# Side-chain changes in a minibinder against GlcG

The target is the GlcG protein from Alphaproteobacteria.

Target sequence: MVALATATQIAQTAFTEGEKHGVTVMSVVVTDAGGHIRLAMRSDSQGIFGVDTATGKARTALGFNRTSLHLSKIFTDPCAVAAITAATGGAFVPLGGGVVVQQDGVTVGAAAVSGGLPDVDEAIIVAAVEAAGLTVLR

Starting binder sequence: SKSAAEEFYELVPIIDKILKDNPGDEEIQLQLEMVEDAKAAAEAAKGMSPAGYQRKIRALRDMLRMILIYMRAKLAHKASQ

Co-folded model of the target and the binder:
């Protein structure tokens, strides 16, 4: 299980990494292994959907054991994706930026960024997770 | 009421049939790796504690449910075109 202190470190590092990519308005969500939010941080100016979108990316990555960017290349039918996203109340968000977080090959949580383009959001959260001494399930 | 394991193993042949019946549908075939990985993970989980197995098999059943719902929605949309 990812501890709150580690989740805080991941989120703070994600904001620093976002600056390197020109992504200064974003949300970061870290969940435990059950997909329950451990921490959510949102930029002062980001609107009301950022945390929900990041939460969905993290939970989607966790539920399929793949990055949400990889899942965006697997779940490609827009109408089918929209129907499932609506039916799950936004929990199904196969868009890049969400990852499974592991320690020694064991899933301890998930983490996600929502703010930039999908591959940039993924790069940000991967760097933040790795800086905390954890690994991303690829 | 069915257990998560019973539901998981009932979903497998349904999904396998969709994969077999739609060999030229690239979007359906993209699901294959996740389905095969789920089958392997379910077999590996049989070595876990009873509580660990139940947690793992529930997660895998939920994954296959979502894959099946996606495949059916995709095929229903295609048929309506």
């Amino acid at each position: 299980m990812v501890a709150l202190a580690t989740a805080t470190q991941i989120a703070q590092t994600a904001f620093t990494e976002g600056e390197k990519h020109g992504v200064t308005v974003m949300s970061v969500v870290v969940t435990d292994a059950g997909g329950h939010i451990r921490l959510a941080m949102r930029s002062d100016s980001q609107g009301i959907f950022g945390v929900d979108t990041a939460t969905g990316k993290a939970r989607t990555a966790l539920g399929f054991n793949r990055t949400s960017l990889h899942l965006s290349k697997i779940f490609t039918d827009p109408c089918a994706v929209a129907a499932i996203t609506a039916a799950t109340g936004g929990a199904f968000v196969p868009l890049g930026g969400g990852v499974v977080v592991q320690q020694d090959g064991v899933t301890v949580g998930a983490a996600a960024v929502s703010g930039g383009l999908p591959d940039v959001d993924e790069a940000i959260i991967v760097a933040a997770v790795e800086a905390a001494g954890l690994t991303v399930l690829r | 009421s069915k257990s998560a394991a019973e539901e998981f193993y009932e979903l497998v042949p349904i999904i396998d049939k969709i994969l077999k019946d739609n060999p030229g549908d690239e979007e359906i075939q993209l699901q294959l790796e996740m389905v095969e990985d789920a089958k392997a993970a379910a077999e590996a989980a049989k070595g876990m504690s009873p509580a660990g197995y139940q947690r793992k098999i529930r997660a895998l059943r939920d994954m296959l449910r979502m894959i099946l719902i996606y495949m059916r929605a995709k095929l229903a949309h295609k048929a309506s075109q």

All structures and outcomes described here are computed predictions that have not been verified by measurement.

Round 1. Lys74 to His, when placed in the starting binder, is predicted to shift binding favorably. Lysine only rests against target Asp77, whereas histidine also hydrogen-bonds to it. Binder Glu27 gains a bond to that aspartate's backbone and loses a close approach to its like charge. Better polar pairing probably explains the gain, and this variant becomes the current lead.

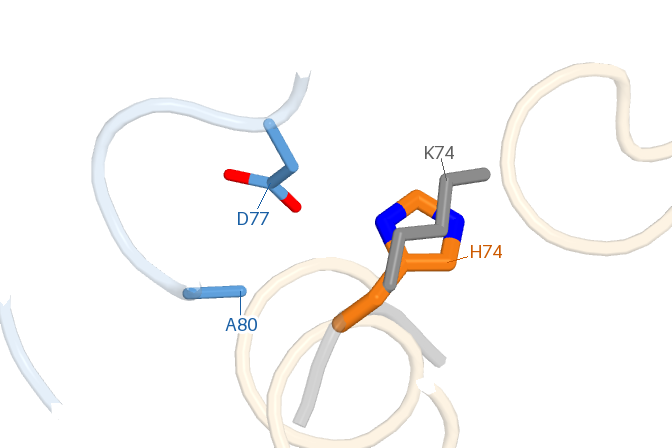
Lys74 to His beside target Asp77 and Ala80, with the old side chain gray, the new one orange and target residues blue. Dashes in these pictures mark polar contacts in a single prediction; the discussion ignores those that don't recur across predictions.

Round 2. In comparison to the current lead, the binder carrying Met63 to Phe shows a large loss of predicted affinity. Both side chains touch target Phe64, but binder Met34 now loses its contact with that ring, while binder Ile67 reaches target Phe75. A rigid ring may disturb packing that flexible methionine accommodates. Met63 stays.

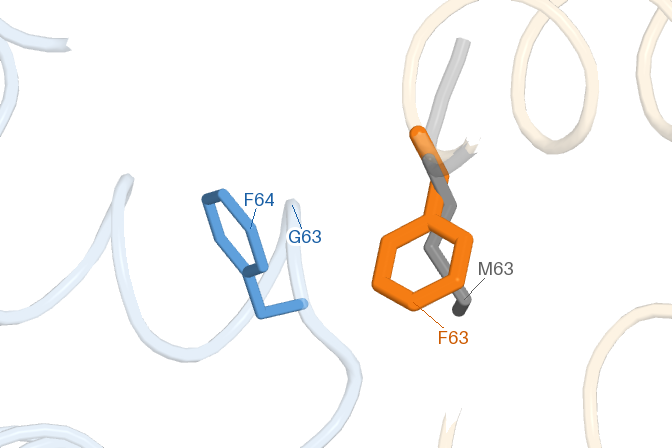
Met63 to Phe beside target Gly63 and Phe64.

Round 3. If Lys56 to Glu is engineered into the current lead, the target is expected to find it an essentially unchanged partner. Lysine only grazes target Asn65, and glutamate makes no lasting contact, so the position seems too peripheral for charge reversal to matter. The mutation is not kept.

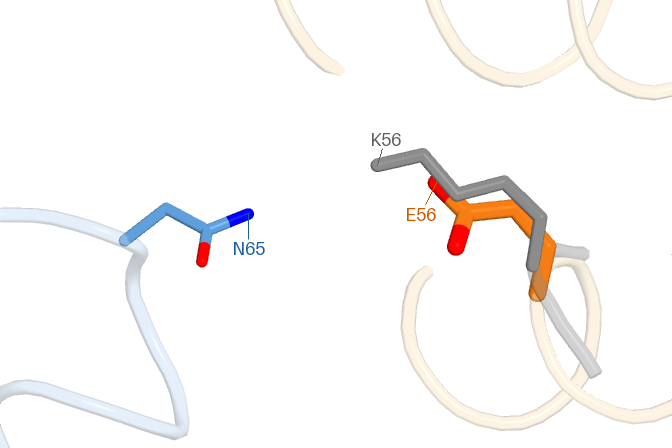
Lys56 to Glu with target Asn65.

Round 4. With Glu33 to Asp and Asp37 to Met, binding is expected to decrease relative to the current lead. The shorter Asp33 gives up a faint contact with target Arg66, and Met37 lies against that arginine where Asp37 formed a salt bridge. The lost charge pair is a plausible cause, though neither mutation is tested alone. Both are dropped.

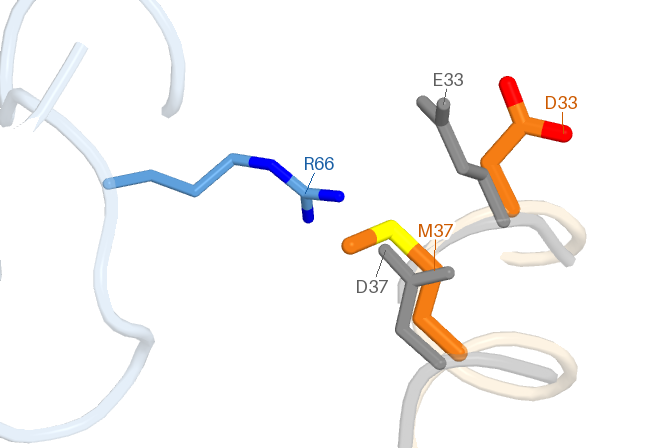
Asp37 to Met and Glu33 to Asp with target Arg66.

Round 5. Glu33 to Trp and His74 to Tyr, when placed in the current lead, shift predicted binding sharply for the worse. Trp33 spreads over target Arg66, His70 and Ile74, while Tyr74 touches target Asp77 without histidine's hydrogen bond. The added bulk or the missing bond could be responsible, and the lead stands.

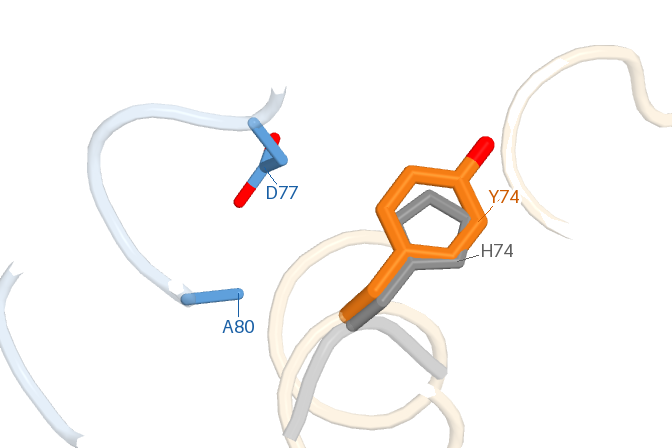
His74 to Tyr beside target Asp77 and Ala80.

Round 6. Compared with the current lead, the binder carrying Asp37 to Gln and Met66 to Glu shows a large loss of modelled affinity. Gln37 replaces the salt bridge to target Arg66 with a hydrogen bond. Binder Met66 touches target Phe64, Ile84, Thr88 and Phe92, of which glutamate retains only Phe64. Placing a charge in this largely nonpolar patch is probably costly, and the lost bridge may add to the cost. Neither mutation is kept.

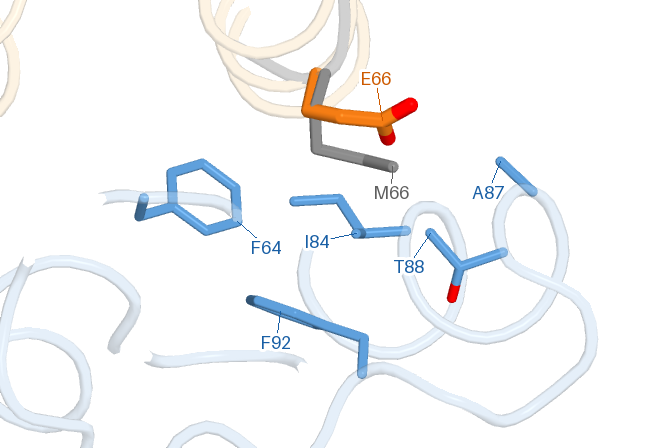
Met66 to Glu with target Phe64, Ile84, Ala87, Thr88 and Phe92.

Round 7. If Met34 to Asp is engineered into the current lead, the target is predicted to find it a much looser partner. Methionine nestles among target Phe64, Arg66, Ile74 and Phe75. Aspartate trades that packing for a salt bridge to target Arg66 and a hydrogen bond to target His70. These polar links apparently cannot replace hydrophobic burial, so Met34 stays.

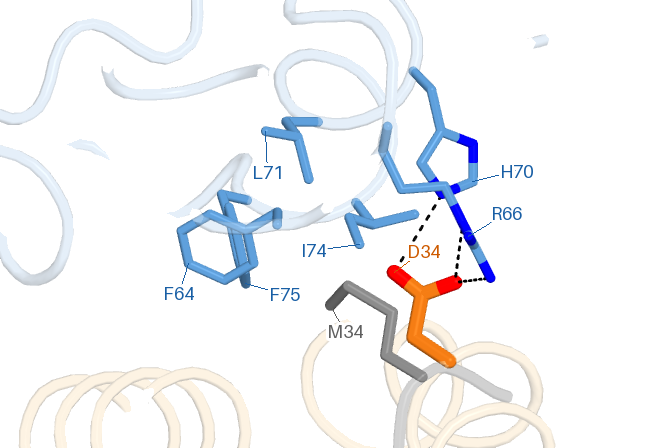
Met34 to Asp with target Phe64, Arg66, His70, Leu71, Ile74 and Phe75.

Round 8. Once Ala73 to Thr and His77 to Gln are introduced, binding is expected to stay about level with the current lead. Thr73 keeps alanine's contact with target Ala80 and adds target Ala83, while Gln77 meets target Cys79 as histidine does. Both sites seem to accept modest changes, but neither mutation is carried forward.

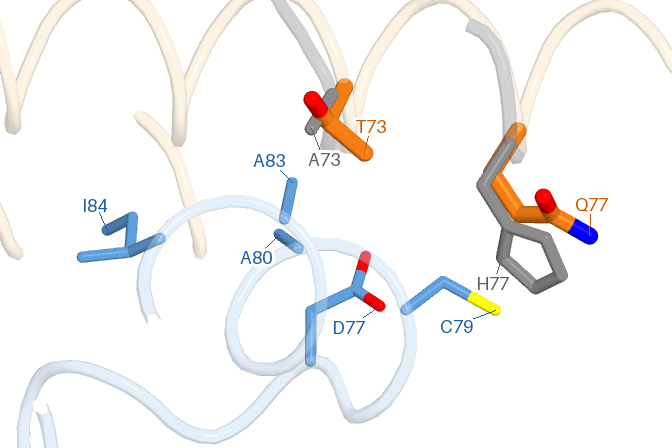
Ala73 to Thr and His77 to Gln with target Asp77, Cys79, Ala80, Ala83 and Ile84.

Round 9. Gln31 to Phe and Met34 to Ile, when placed in the current lead, leave predicted binding about where it is. Phe31 gives up a hydrogen bond to the backbone of target Ile74 but lies against target Ile74 and Phe75. Ile34 loses those two residues while holding target Phe64 and Arg66. The ring may cover what the shorter isoleucine leaves exposed. The lead is unchanged.

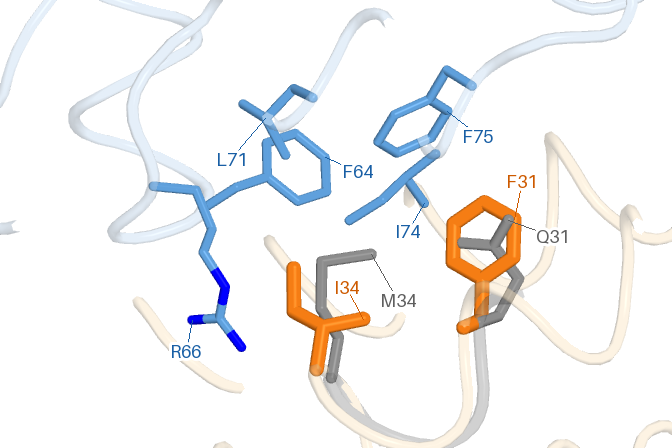
Met34 to Ile and Gln31 to Phe with target Phe64, Arg66, Leu71, Ile74 and Phe75.

Round 10. In comparison to the current lead, the binder carrying Glu33 to Leu and Lys56 to Tyr shows a loss of predicted affinity. Leu33, like glutamate, only brushes target Arg66, and Tyr56 finds no stable partner. The contacts do not explain the result, although removing a negative charge near the arginine might matter. Both mutations are discarded.

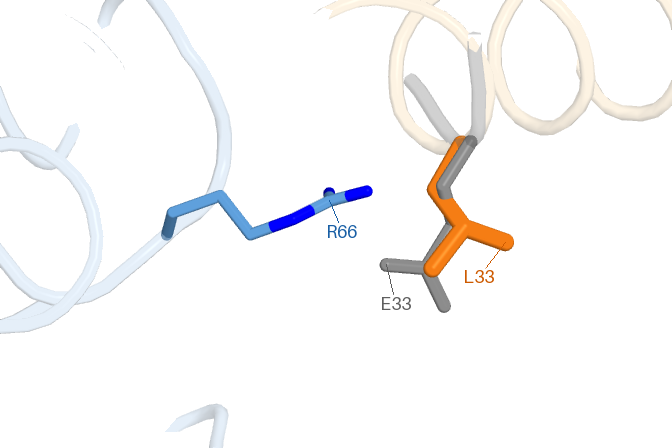
Glu33 to Leu with target Arg66.

Round 11. If Glu33 to Trp and Met63 to Tyr are built into the current lead, it is expected to become a far looser partner. The complex cannot be modelled reliably, so the new contacts are unknown. Trp33 and an aromatic residue at binder position 63 each appear in an earlier unfavorable variant, and either could contribute here. Neither is retained.

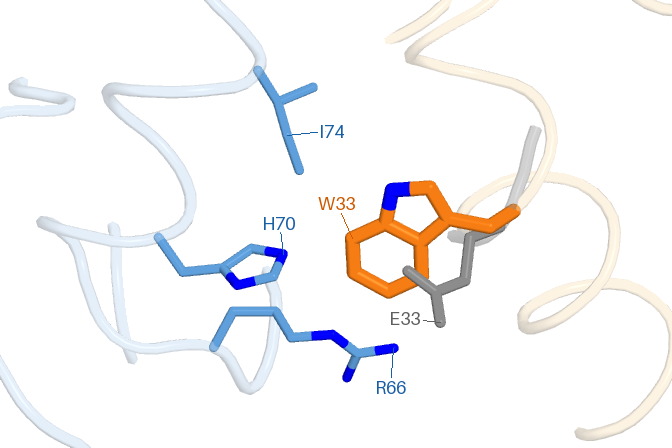
Glu33 to Trp with target Arg66, His70 and Ile74.

Round 12. With Glu33 to Asp and Met34 to Glu, binding is expected to decrease steeply relative to the current lead. Glu34 forms a salt bridge to target Arg66, hydrogen-bonds to target His70 and touches target Ile74, but abandons target Phe64 and Phe75. On the binder, Asp33 has no lasting contact, Asp37 loses its salt bridge, and Leu30 leaves target Ile74. As in round 7, an acid seems a poor substitute for nonpolar packing at position 34. The lead stands.

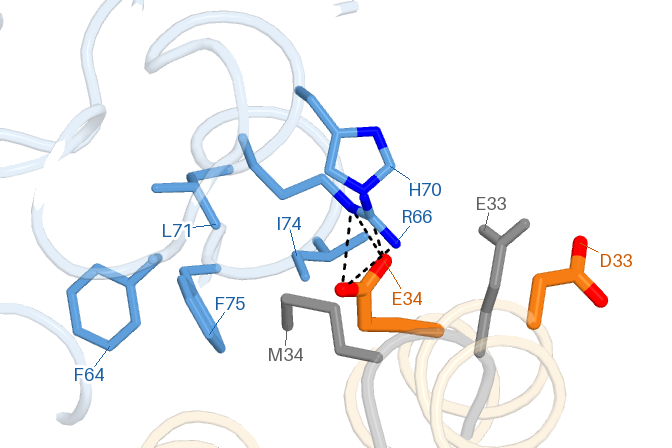
Met34 to Glu and Glu33 to Asp with target Phe64, Arg66, His70, Leu71, Ile74 and Phe75.

Round 13. Met34 to Leu and Met66 to Leu, when placed in the current lead, shift predicted binding favorably. Leu34 exchanges target Phe64 for Leu71 while keeping target Arg66, Ile74 and Phe75. Leu66 holds target Phe64, Ile84 and Thr88 but releases Phe92. Binder Glu33 now forms a salt bridge to target Arg66 and a hydrogen bond to target His70. Binder Ile69 reaches target Ala83, and binder His74 loses its packing against target Asp77. Leucine may supply hydrophobic surface with less flexibility to lose on binding, though the credit cannot be divided. Both mutations join the lead.

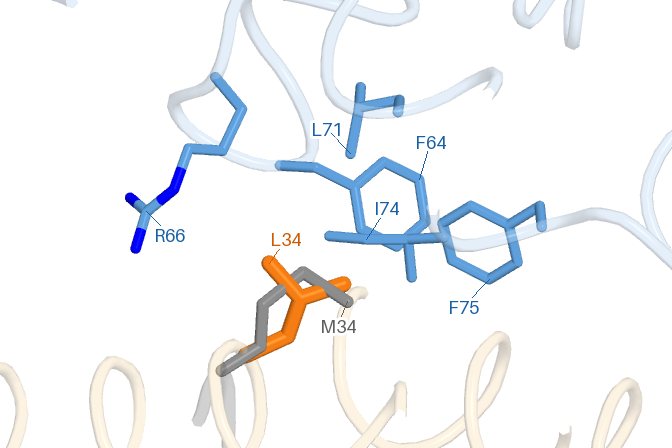
Met34 to Leu with target Phe64, Arg66, Leu71, Ile74 and Phe75.

Round 14. Compared with the current lead, the binder carrying Tyr70 to Phe and His77 to Tyr shows a loss of computed affinity. Phe70 keeps most of the ring's packing but loses target Val81 and, lacking a hydroxyl, the hydrogen bonds to the backbone of target Thr76 and Asp77. Tyr77 preserves the contact with target Cys79. The missing bonds are the likelier cause, although the two mutations are not separated. Both are dropped.

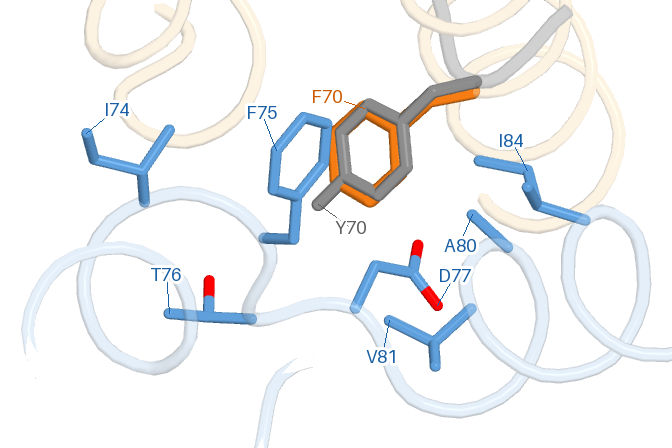
Tyr70 to Phe with target Phe75, Thr76, Asp77, Ala80, Val81 and Ile84.

Round 15. If Glu27 to Val and Ile69 to Lys are engineered into the current lead, the target is predicted to find it a tighter partner. Val27 forfeits hydrogen bonds to target Thr76 and the Asp77 backbone but still touches that aspartate. Lys69 loses isoleucine's contact with target Ala83 and only skims target Ile84. Elsewhere, binder Leu34 and Ile67 gain target Phe64, binder Leu66 trades target Thr88 for Phe92, and binder Tyr70 leaves target Ile84. Less negative charge near target Asp77, or this repacking, may explain the gain. Both mutations are carried forward.

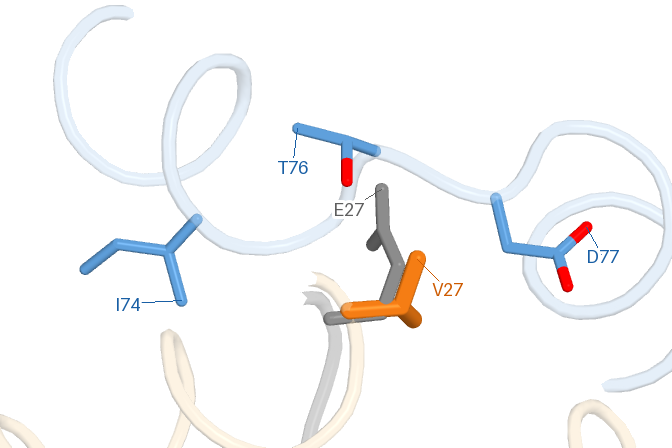
Glu27 to Val with target Ile74, Thr76 and Asp77.

Round 16. Once Leu30 to Thr is introduced, binding is expected to decrease relative to the current lead. Both residues touch target Ile74, and threonine adds a hydrogen bond to its backbone. Leucine's larger nonpolar surface appears to be worth more than that bond, so Leu30 stays.

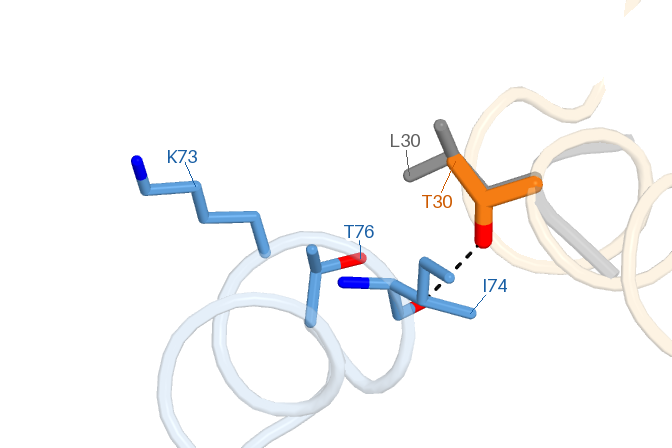
Leu30 to Thr with target Lys73, Ile74 and Thr76.

Round 17. Gln31 to Met and Tyr70 to Arg, when placed in the current lead, cause a large unfavorable shift in predicted binding. No dependable arrangement of the complex emerges, so only the old contacts offer clues. Gln31 bonds to the backbone of target Ile74, and Tyr70 bonds to that of target Thr76 and Asp77 while resting on target Phe75 and Ala80. Removing both anchors may undo the fit. Neither mutation is kept.

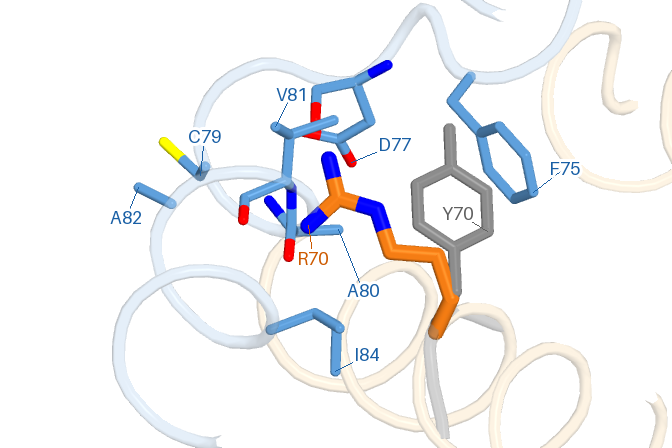
Tyr70 to Arg, overlaid on the lead's pose, with target Phe75, Asp77, Cys79, Ala80, Val81 and Ile84.

The best design overall is the lead from round 15, which carries Glu27 to Val, Met34 to Leu, Met66 to Leu, Ile69 to Lys and Lys74 to His. It is predicted to bind far better than the start, and its interface is modelled with confidence.

Final binder sequence: SKSAAEEFYELVPIIDKILKDNPGDEVIQLQLELVEDAKAAAEAAKGMSPAGYQRKIRALRDMLRLILKYMRAHLAHKASQ

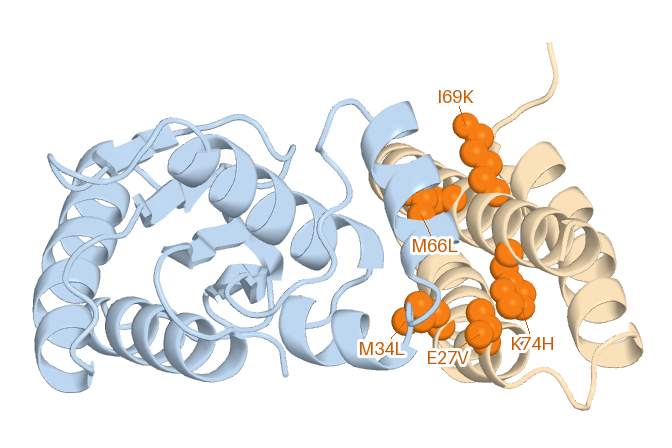
The final complex, with the target pale blue, the binder pale orange and side chains that differ from the start as orange spheres.

Against GlcG, the predictions favor a nonpolar center formed by the binder's second and third helices. Binder Leu30, Leu34, Met63, Leu66 and Ile67 together cover target Phe64, Leu71, Ile74, Phe75, Ile84 and Phe92. Around this center, they favor acidic side chains at binder positions 33 and 37 facing target Arg66, a tyrosine at 70 that both packs and bonds to the target backbone, and a histidine at 74 that bonds to target Asp77. An uncharged valine at binder position 27 is favored when paired with lysine at 69, while positions 56, 73 and 77 tolerate some change.

The predictions disfavor acids at binder position 34, aromatic rings at 63 and threonine at 30. On the less direct evidence of paired mutations, they also disfavor an acid at 66 and replacement of binder Glu33, Asp37 or Tyr70. At the center of this interface, they favor keeping hydrophobic packing over trading it for a new hydrogen bond or salt bridge.